Target, the hydrogenase maturation factor HypA from Bacteroidota: MHELSIAISIVDTAIKQATLASATRVSEVELDIGTHSGIEYESLEFALGVAAKDTMLEETLFRINRVEPVAECPACEHLYTPEGMFSYCPKCKEQGIRLIQGTELQIKSLLVEQNE

Starting design, a 94-residue minibinder: QQRINVPPFPRIVIFYNGYQNTIPFIPSHGIEGGLRPLPFIIEVTEDKNGLTAKVLEIIKEEGSEYSEEELEILKEEAEEKAKEFIEEAKKEQQ

Backbone model:
Amino acid sequence: MHELSIAISIVDTAIKQATLASATRVSEVELDIGTHSGIEYESLEFALGVAAKDTMLEETLFRINRVEPVAECPACEHLYTPEGMFSYCPKCKEQGIRLIQGTELQIKSLLVEQNE
Amino acid sequence: QQRINVPPFPRIVIFYNGYQNTIPFIPSHGIEGGLRPLPFIIEVTEDKNGLTAKVLEIIKEEGSEYSEEELEILKEEAEEKAKEFIEEAKKEQQ
């Protein structure tokens, strides 16, 4: 259910943006999905196929870029790869992080075909 | 063919126990402007009764046309999303 709702939003957004660009077909949707986004990749991939059926995105290629997490220590500004959402800074051992990336869920680009 | 860039989904910033996370926020049906940035800054706190999420700040863009009612709906959804995010993250830490 969670992944299907997300897939519907992705497809609806892609259709709106493609329509604004006067496109009649979408051949590729590029997605940025963070590995710490809480999204089950296989579930999302299936849901995208279901959501795209009978739309201008039917048979489109969903190209998913997985974004690895990067955290910044709020105390010393050290950048590191966290082990989870509640990691310690490996340099100064302070608790707490500012997650710079790794929770993305966005459409990065569309590859569209335009009107004749 | 043409490649076009897509504006990002709205985002929320979540503070919990010294941790700061920024995640996308996809509103439910019935709310316009799902692509417009509308950062909610949310604090999640925990006591023996569970997690509580509260919107601390809403930054409206100039020209935003959200009604007060729409903002309240978005605020409630964002708070629920923030709680869900922290709950899921806590399960992953076991």
């Amino acid at each position: 259910m969670h992944e299907l709702s997300i897939a519907i939003s992705i497809v609806d957004t892609a259709i709106k943006q493609a329509t604004l660009a006067s496109a009649t077909r979408v051949s590729e949707v590029e997605l940025d999905i963070g590995t710490h986004s809480g999204i089950e990749y296989e579930s999302l991939e299936f849901a995208l196929g279901v959501a795209a059926k009978d739309t201008m995105l039917e048979e489109t290629l969903f190209r998913i870029n997985r974004v690895e997490p990067v955290a910044e220590c709020p105390a010393c500004e050290h950048l590191y790869t966290p082990e989870g959402m509640f990691s310690y800074c490996p340099k100064c051992k302070e608790q707490g992080i500012r997650l710079i990336q790794g929770t993305e869920l966005q459409i990065k680009s569309l590859l569209v075909e335009q009107n004749e | 063919q043409q490649r076009i860039n897509v504006p990002p989904f709205p985002r929320i910033v979540i503070f919990y126990n010294g941790y700061q996370n920024t995640i996308p926020f996809i509103p439910s049906h019935g709310i316009e402007g799902g692509l417009r940035p509308l950062p909610f800054i949310i604090e999640v706190t925990e006591d023996k009764n569970g997690l509580t999420a509260k919107v601390l700040e809403i930054i409206k863009e100039e020209g935003s046309e959200y009604s007060e009612e729409e903002l309240e709906i978005l605020k409630e959804e964002a708070e629920e999303k923030a709680k869900e995010f922290i709950e899921e993250a806590k399960k992953e830490q076991q």

The site on HypA includes a helix face (Ile6 to Ala21), a strand (Leu105 to Glu113), and a patch formed by Met85, Phe86 and Gln95 to Leu99. Structures and binding changes here come from a model's predictions for each variant, not from measurement.

Substitutions are always in the binder, and three-letter residue names belong to the target unless marked otherwise. Each design is built from and compared with the working design, the best so far.

## Design 1

What follows from changing isoleucine 4 to valine, tyrosine 16 to lysine and tyrosine 19 to arginine? The isoleucine packs against Gln17, Ala21 and Leu110, and both tyrosines touch Phe86.

Result: The variant scores below the starting design and has no reliable pose. Trading rings for charges beside Phe86 may cost nonpolar packing, as may shortening position 4.

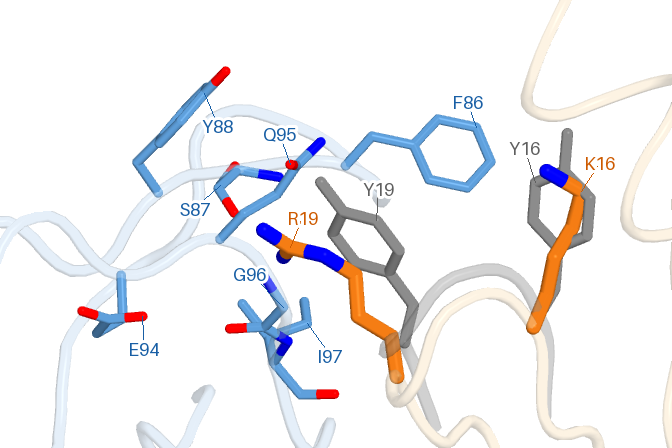
Tyrosine 19 to arginine and tyrosine 16 to lysine, overlaid on the earlier pose near Phe86 and Ile97, with old side chains gray, new ones orange and target residues blue. Throughout, dashed lines are the polar contacts of just the one model drawn; only those that persist from model to model count as bonds in the text.

## Design 2

How do phenylalanine 9 to tyrosine, glycine 18 to phenylalanine and isoleucine 23 to leucine fare? The phenylalanine meets Ile10, Thr13 and Gln106, the glycine grazes Gly96 and Ile97, and the isoleucine touches Thr103.

Result: Predicted binding weakens greatly, and the model cannot place the binder confidently. A hydroxyl near Ile10 or a ring replacing glycine might fit poorly.

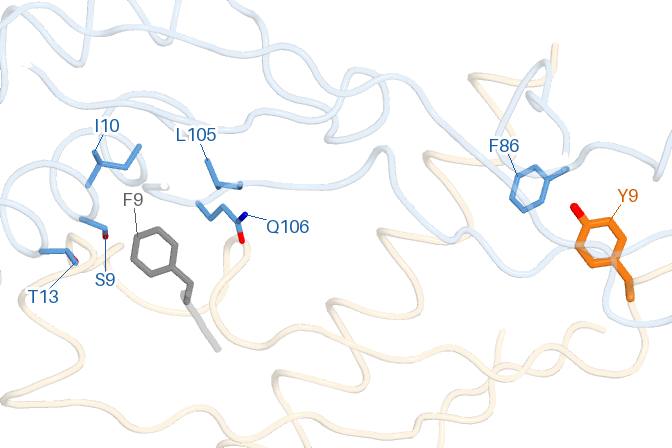
Phenylalanine 9 to tyrosine, overlaid on the earlier pose near Ile10, Thr13 and Gln106.

## Design 3

What about glutamine 2 to serine and proline 8 to asparagine? The glutamine hydrogen-bonds to Gln114 and pairs backbones with Val112, while the proline brushes Gln106.

Result: The design scores about level. Serine loses the Gln114 bond but keeps the backbone pairing, which may matter more.

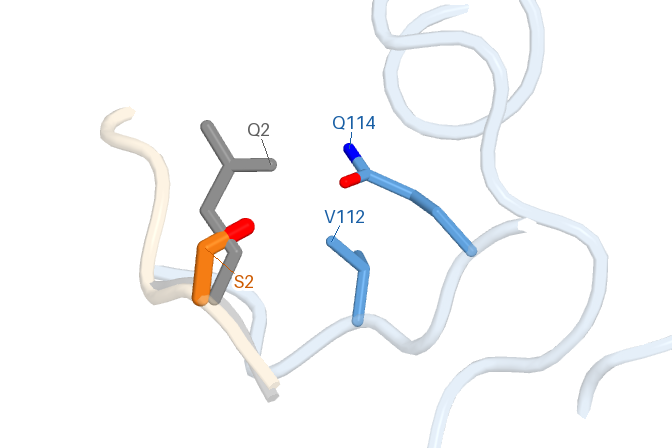
Glutamine 2 to serine, beside Val112 and Gln114.

## Design 4

What happens with glutamine 2 to arginine and asparagine 21 to tryptophan? The glutamine bonds to Val112 and Gln114, and the asparagine rests on Leu99.

Result: The pair is predicted to strengthen binding, giving a new working design. Arginine adds a hydrogen bond to the Ala21 backbone and packs against Val112. Tryptophan spans Met85, Phe86 and Leu99, plausibly burying more nonpolar surface. Either could supply the gain.

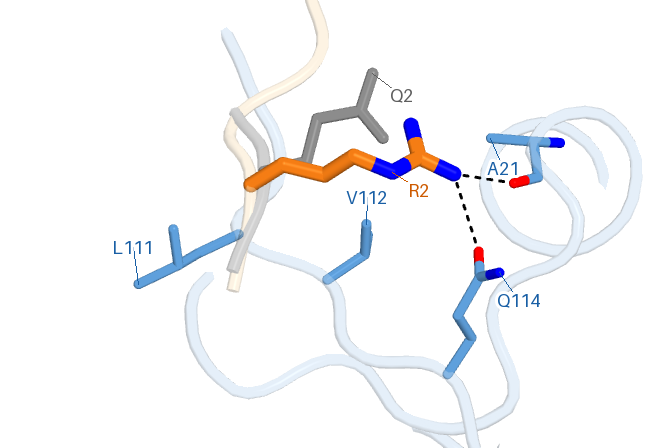
Glutamine 2 to arginine, with Ala21, Val112 and Gln114.

## Design 5

Does it matter if glutamine 1 goes to asparagine and glutamate 92 to aspartate? The glutamine hydrogen-bonds to Ser27 and Glu113, and the glutamate skims Met85.

Result: Predicted binding hardly moves. Asparagine still packs on Leu111 and Glu113 without the hydrogen bonds, suggesting that they contribute little.

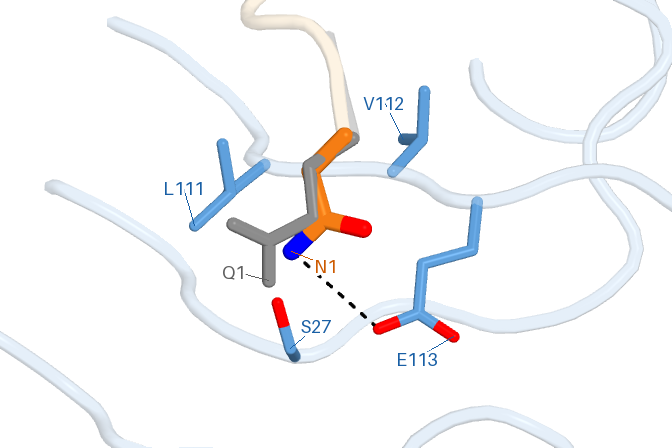
Glutamine 1 to asparagine, near Ser27, Leu111 and Glu113.

## Design 6

What comes of tyrosine 19 to asparagine, leucine 35 to isoleucine and glutamine 93 to phenylalanine? The tyrosine lies across Phe86 and Gln95 to Ile97, the leucine touches Thr13, and the glutamine meets Phe86.

Result: This scores above the working design and replaces it. Asparagine hydrogen-bonds to Gln95 and the Ile97 backbone, phenylalanine contacts Phe86 and Tyr88, and isoleucine makes no lasting contact. An amide may suit the patch's polar rim, and a ring its aromatic side.

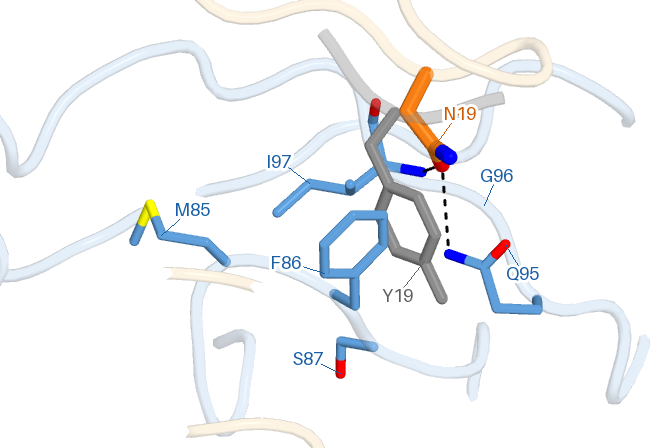
Tyrosine 19 to asparagine, among Phe86, Gln95 and Ile97.

## Design 7

How about arginine 2 to glutamine, proline 8 to phenylalanine and phenylalanine 93 to tryptophan? The arginine's partners include Ala21 and Val112, the proline's is Gln106, and the phenylalanine's are Phe86 and Tyr88.

Result: Predicted binding is essentially unchanged. The Ala21 bond goes, the new phenylalanine reaches Thr13 and Ile107, and tryptophan keeps both aromatic partners. Gains and losses may cancel.

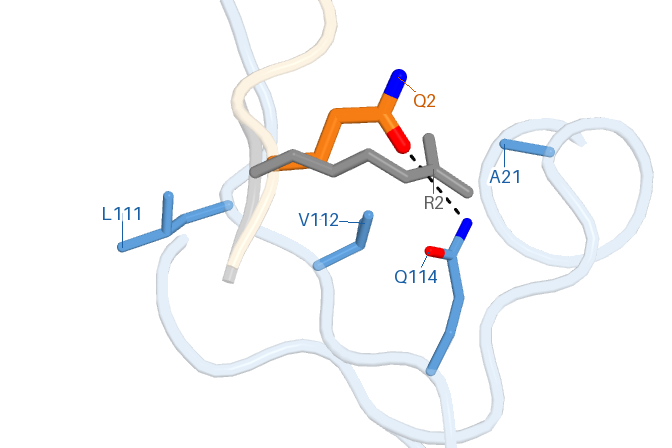
Arginine 2 to glutamine, near Ala21, Val112 and Gln114.

## Design 8

What do isoleucine 4 to histidine and alanine 89 to leucine do? The isoleucine nestles among Ala21, Leu110 and Val112, and the alanine faces Met85 and Phe86.

Result: The design scores far below the working one. Histidine hydrogen-bonds to Gln17 but stops packing on Leu110 and Val112, suggesting that a polar ring suits this nonpolar spot poorly. Leucine keeps alanine's partners, but binder Asn19, Lys90 and Phe93 lose their respective contacts with Gln95, Phe86 and Tyr88.

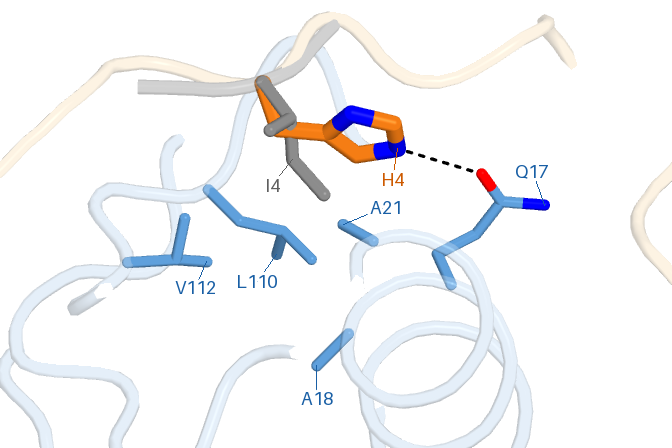
Isoleucine 4 to histidine, among Gln17, Ala21, Leu110 and Val112.

## Design 9

Where do glycine 18 to glutamine, glutamine 20 to asparagine and alanine 89 to serine lead? The glycine grazes Pro74, the glutamine pairs backbones with Ile97 and Leu99, and the alanine touches Met85 and Phe86.

Result: Together they are predicted to weaken binding. Positions 20 and 89 keep their partners, but binder Asn19 loses Phe86 and its Gln95 bond. The new side chain at 18 may disturb its neighbor.

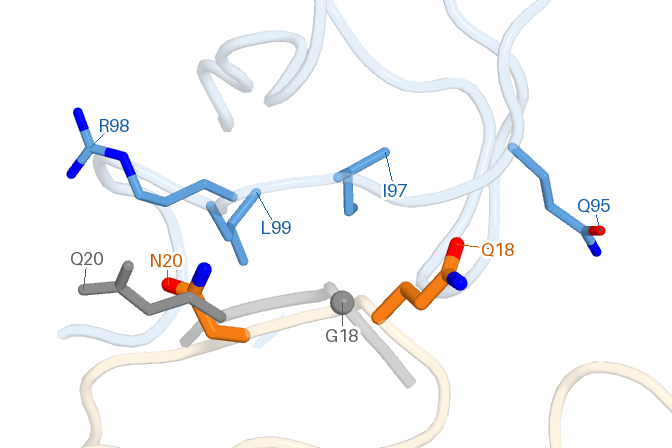
Glutamine 20 to asparagine and glycine 18 to glutamine, beside Gln95, Ile97, Arg98 and Leu99.

## Design 10

What is the effect of isoleucine 26 to leucine, glycine 33 to asparagine and proline 39 to glutamate? Only the isoleucine has a steady partner, Leu105.

Result: Predicted binding strengthens, and all three substitutions enter the working design. Leucine adds Ile6, position 33 makes a backbone hydrogen bond to Lys16, and glutamate stays clear of the target. Binder Phe9 gains Leu105, Gln106 and Ile107, so the loops may sit more snugly.

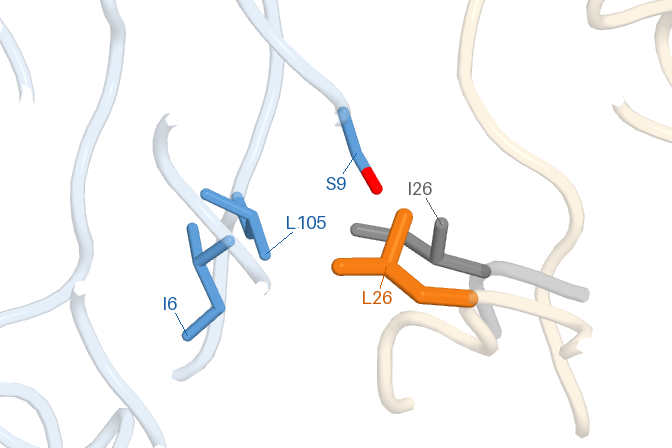
Isoleucine 26 to leucine, with Ile6, Ser9 and Leu105.

## Design 11

What if tryptophan 21 goes to aspartate, proline 24 to methionine and phenylalanine 85 to isoleucine? The tryptophan covers Met85, Phe86, Ile97 and Leu99, the proline touches Leu105, and the phenylalanine meets Met85.

Result: The variant scores far below the working design, with no dependable pose. A small charged group on the nonpolar patch is a likely cause, though it is not tested alone.

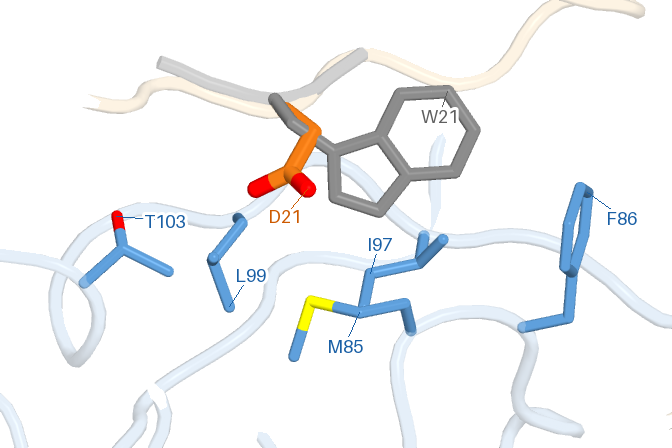
Tryptophan 21 to aspartate, overlaid on the earlier pose near Met85, Phe86, Ile97 and Leu99.

## Design 12

How do glutamine 1 to isoleucine, proline 24 to serine and leucine 26 to tyrosine perform? The glutamine bonds to Ser27 and Glu113, while the proline and leucine share Leu105.

Result: A large weakening of binding is predicted. Isoleucine touches only Leu111, serine trades Leu105 for a Gln106 hydrogen bond, and tyrosine leaves Ile6 and reaches Thr13 and Ile107. The Gln95, Phe86 and Tyr88 contacts lost in design 8 go here too, perhaps because the binder shifts.

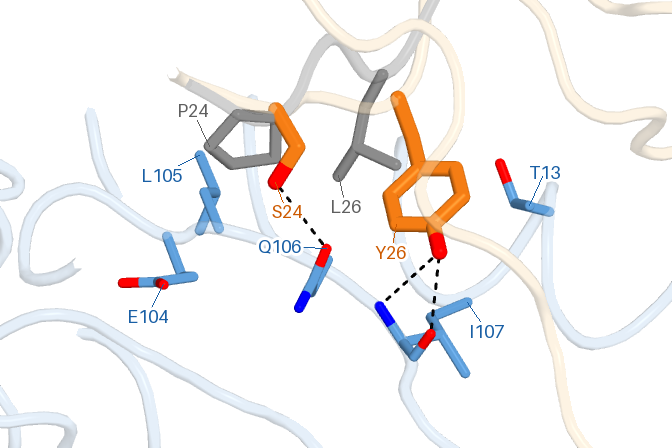
Leucine 26 to tyrosine and proline 24 to serine near Thr13, Leu105, Gln106 and Ile107, with the old binder overlaid on the new pose.

## Design 13

What follows from glutamine 1 to leucine, arginine 2 to tryptophan and alanine 89 to methionine? The old residues hydrogen-bond to Ser27 and Glu113, bond to Ala21 and Val112, and pack against Met85 and Phe86, respectively.

Result: This design scores far below the working one. The Ser27, Glu113 and Ala21 bonds vanish, although tryptophan spreads over Ala23 and Val112 to Gln114. Methionine keeps alanine's partners, yet the same Gln95, Phe86 and Tyr88 contacts disappear. Bulk at either end may unseat the binder.

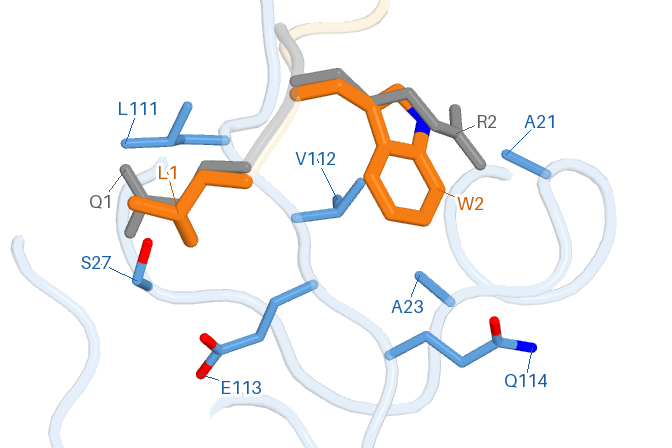
Arginine 2 to tryptophan and glutamine 1 to leucine, near Ala21, Ser27, Val112 and Glu113.

## Design 14

What about arginine 3 to lysine, leucine 26 to valine and phenylalanine 93 to leucine? The arginine forms a salt bridge with Glu28, the leucine touches Ile6 and Leu105, and the phenylalanine meets Phe86 and Tyr88.

Result: Predicted binding weakens. Lysine loses the salt bridge, valine swaps Ile6 for Ser9, and the new leucine misses Tyr88. Shorter reach may explain the drop.

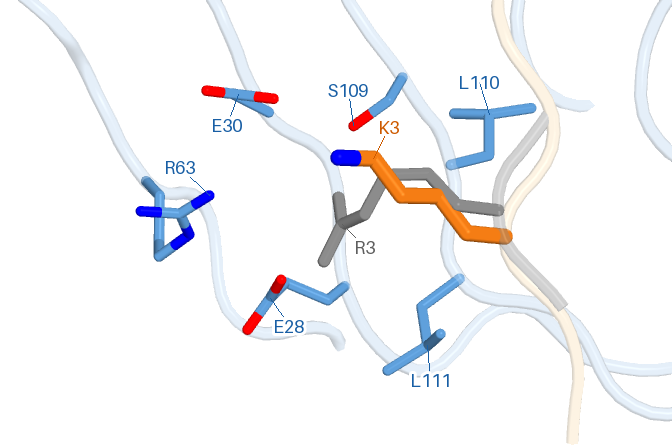
Arginine 3 to lysine, near Glu28, Ser109 and Leu111.

## Design 15

What happens with phenylalanine 25 to leucine and glycine 30 to asparagine? Neither loop residue touches the target consistently.

Result: The two designs score alike, probably because the replacements also stay off the interface.

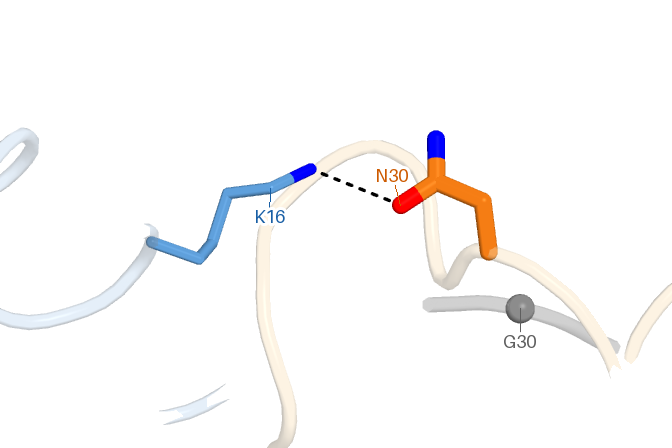
Glycine 30 to asparagine, shown with Lys16, with the old binder overlaid on the new pose.

## Design 16

How do arginine 2 to lysine, arginine 3 to tyrosine and phenylalanine 85 to leucine fare? The arginines engage Ala21 and Val112, and Glu28, Ser109 and Leu111, respectively. The phenylalanine touches Met85.

Result: Little change in binding is predicted. Lysine holds Val112, tyrosine keeps only Leu111, and leucine leaves Met85. The Glu28 salt bridge therefore seems dispensable, perhaps partly because removing arginine 3 relieves repulsion from Arg63.

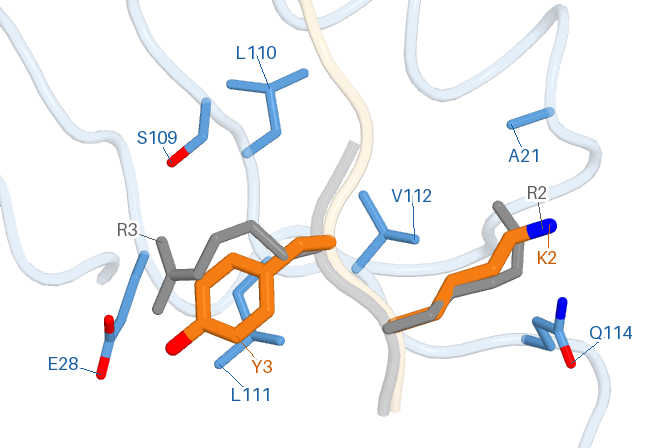
Arginine 2 to lysine and arginine 3 to tyrosine, near Glu28, Leu111 and Val112.

## Design 17

What comes of valine 6 to leucine, isoleucine 35 to leucine and phenylalanine 93 to glutamine? The valine packs on Ile107 and Leu110, the isoleucine now touches Thr13, and the phenylalanine meets Phe86 and Tyr88.

Result: It scores below the working design. Leucine 6 adds Gln17 and a backbone bond to Lys108, and leucine 35 keeps Thr13. Glutamine misses Tyr88, and binder Asn19 loses Phe86, so a looser hold on the aromatic patch may be responsible.

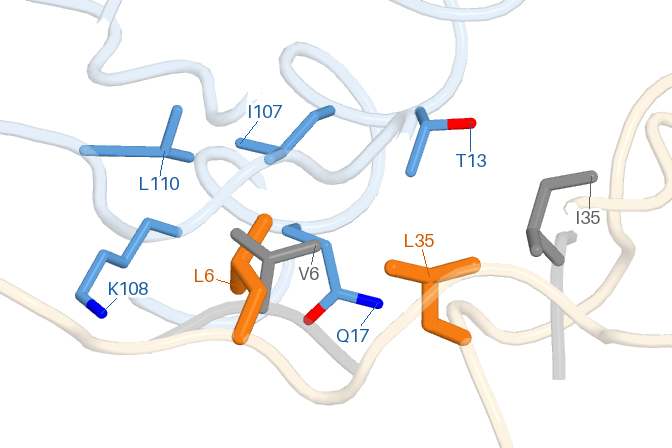
Valine 6 to leucine and isoleucine 35 to leucine, near Thr13, Gln17, Ile107 and Leu110.

## What the predictions favor

Design 10, carrying the substitutions from designs 4 and 6, is the best overall and scores far above the start, with a confidently predicted interface: QRRINVPPFPRIVIFYNGNQWTIPFLPSHGIENGIRPLEFIIEVTEDKNGLTAKVLEIIKEEGSEYSEEELEILKEEAEEKAKEFIEEAKKEFQ

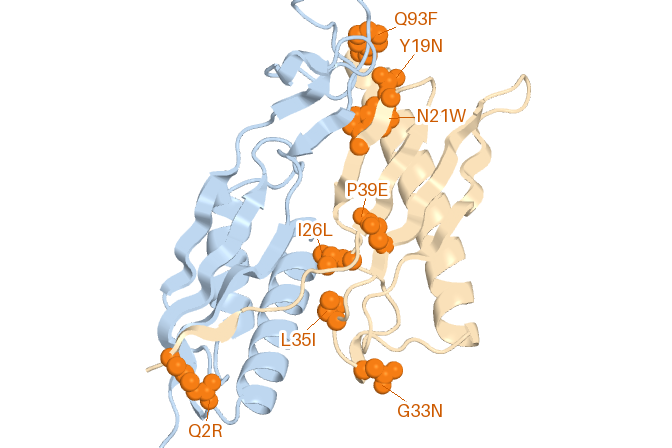
The final complex, with the target pale blue, the binder pale orange and the side chains that differ from the start as orange spheres.

Every design changes several residues, so preferences at single positions are inferences. The predictions favor backbone pairing of binder positions 2 and 4 with Val112 and Leu110, and of position 20 with Ile97 and Leu99. Nonpolar side chains suit the helix and strand: isoleucine at 4, phenylalanine at 9, proline at 24 and leucine at 26. Around Met85 and Phe86, the favored set is tryptophan at 21, asparagine at 19, alanine at 89 and an aromatic ring at 93 that reaches Tyr88.

Positions 1 to 3 tolerate several polar replacements. The changes to avoid are those found in designs predicted to bind more weakly: charges at 16, 19 or 21, histidine or valine at 4, a side chain at 18, nonpolar residues at 1, and leucine, methionine or serine at 89.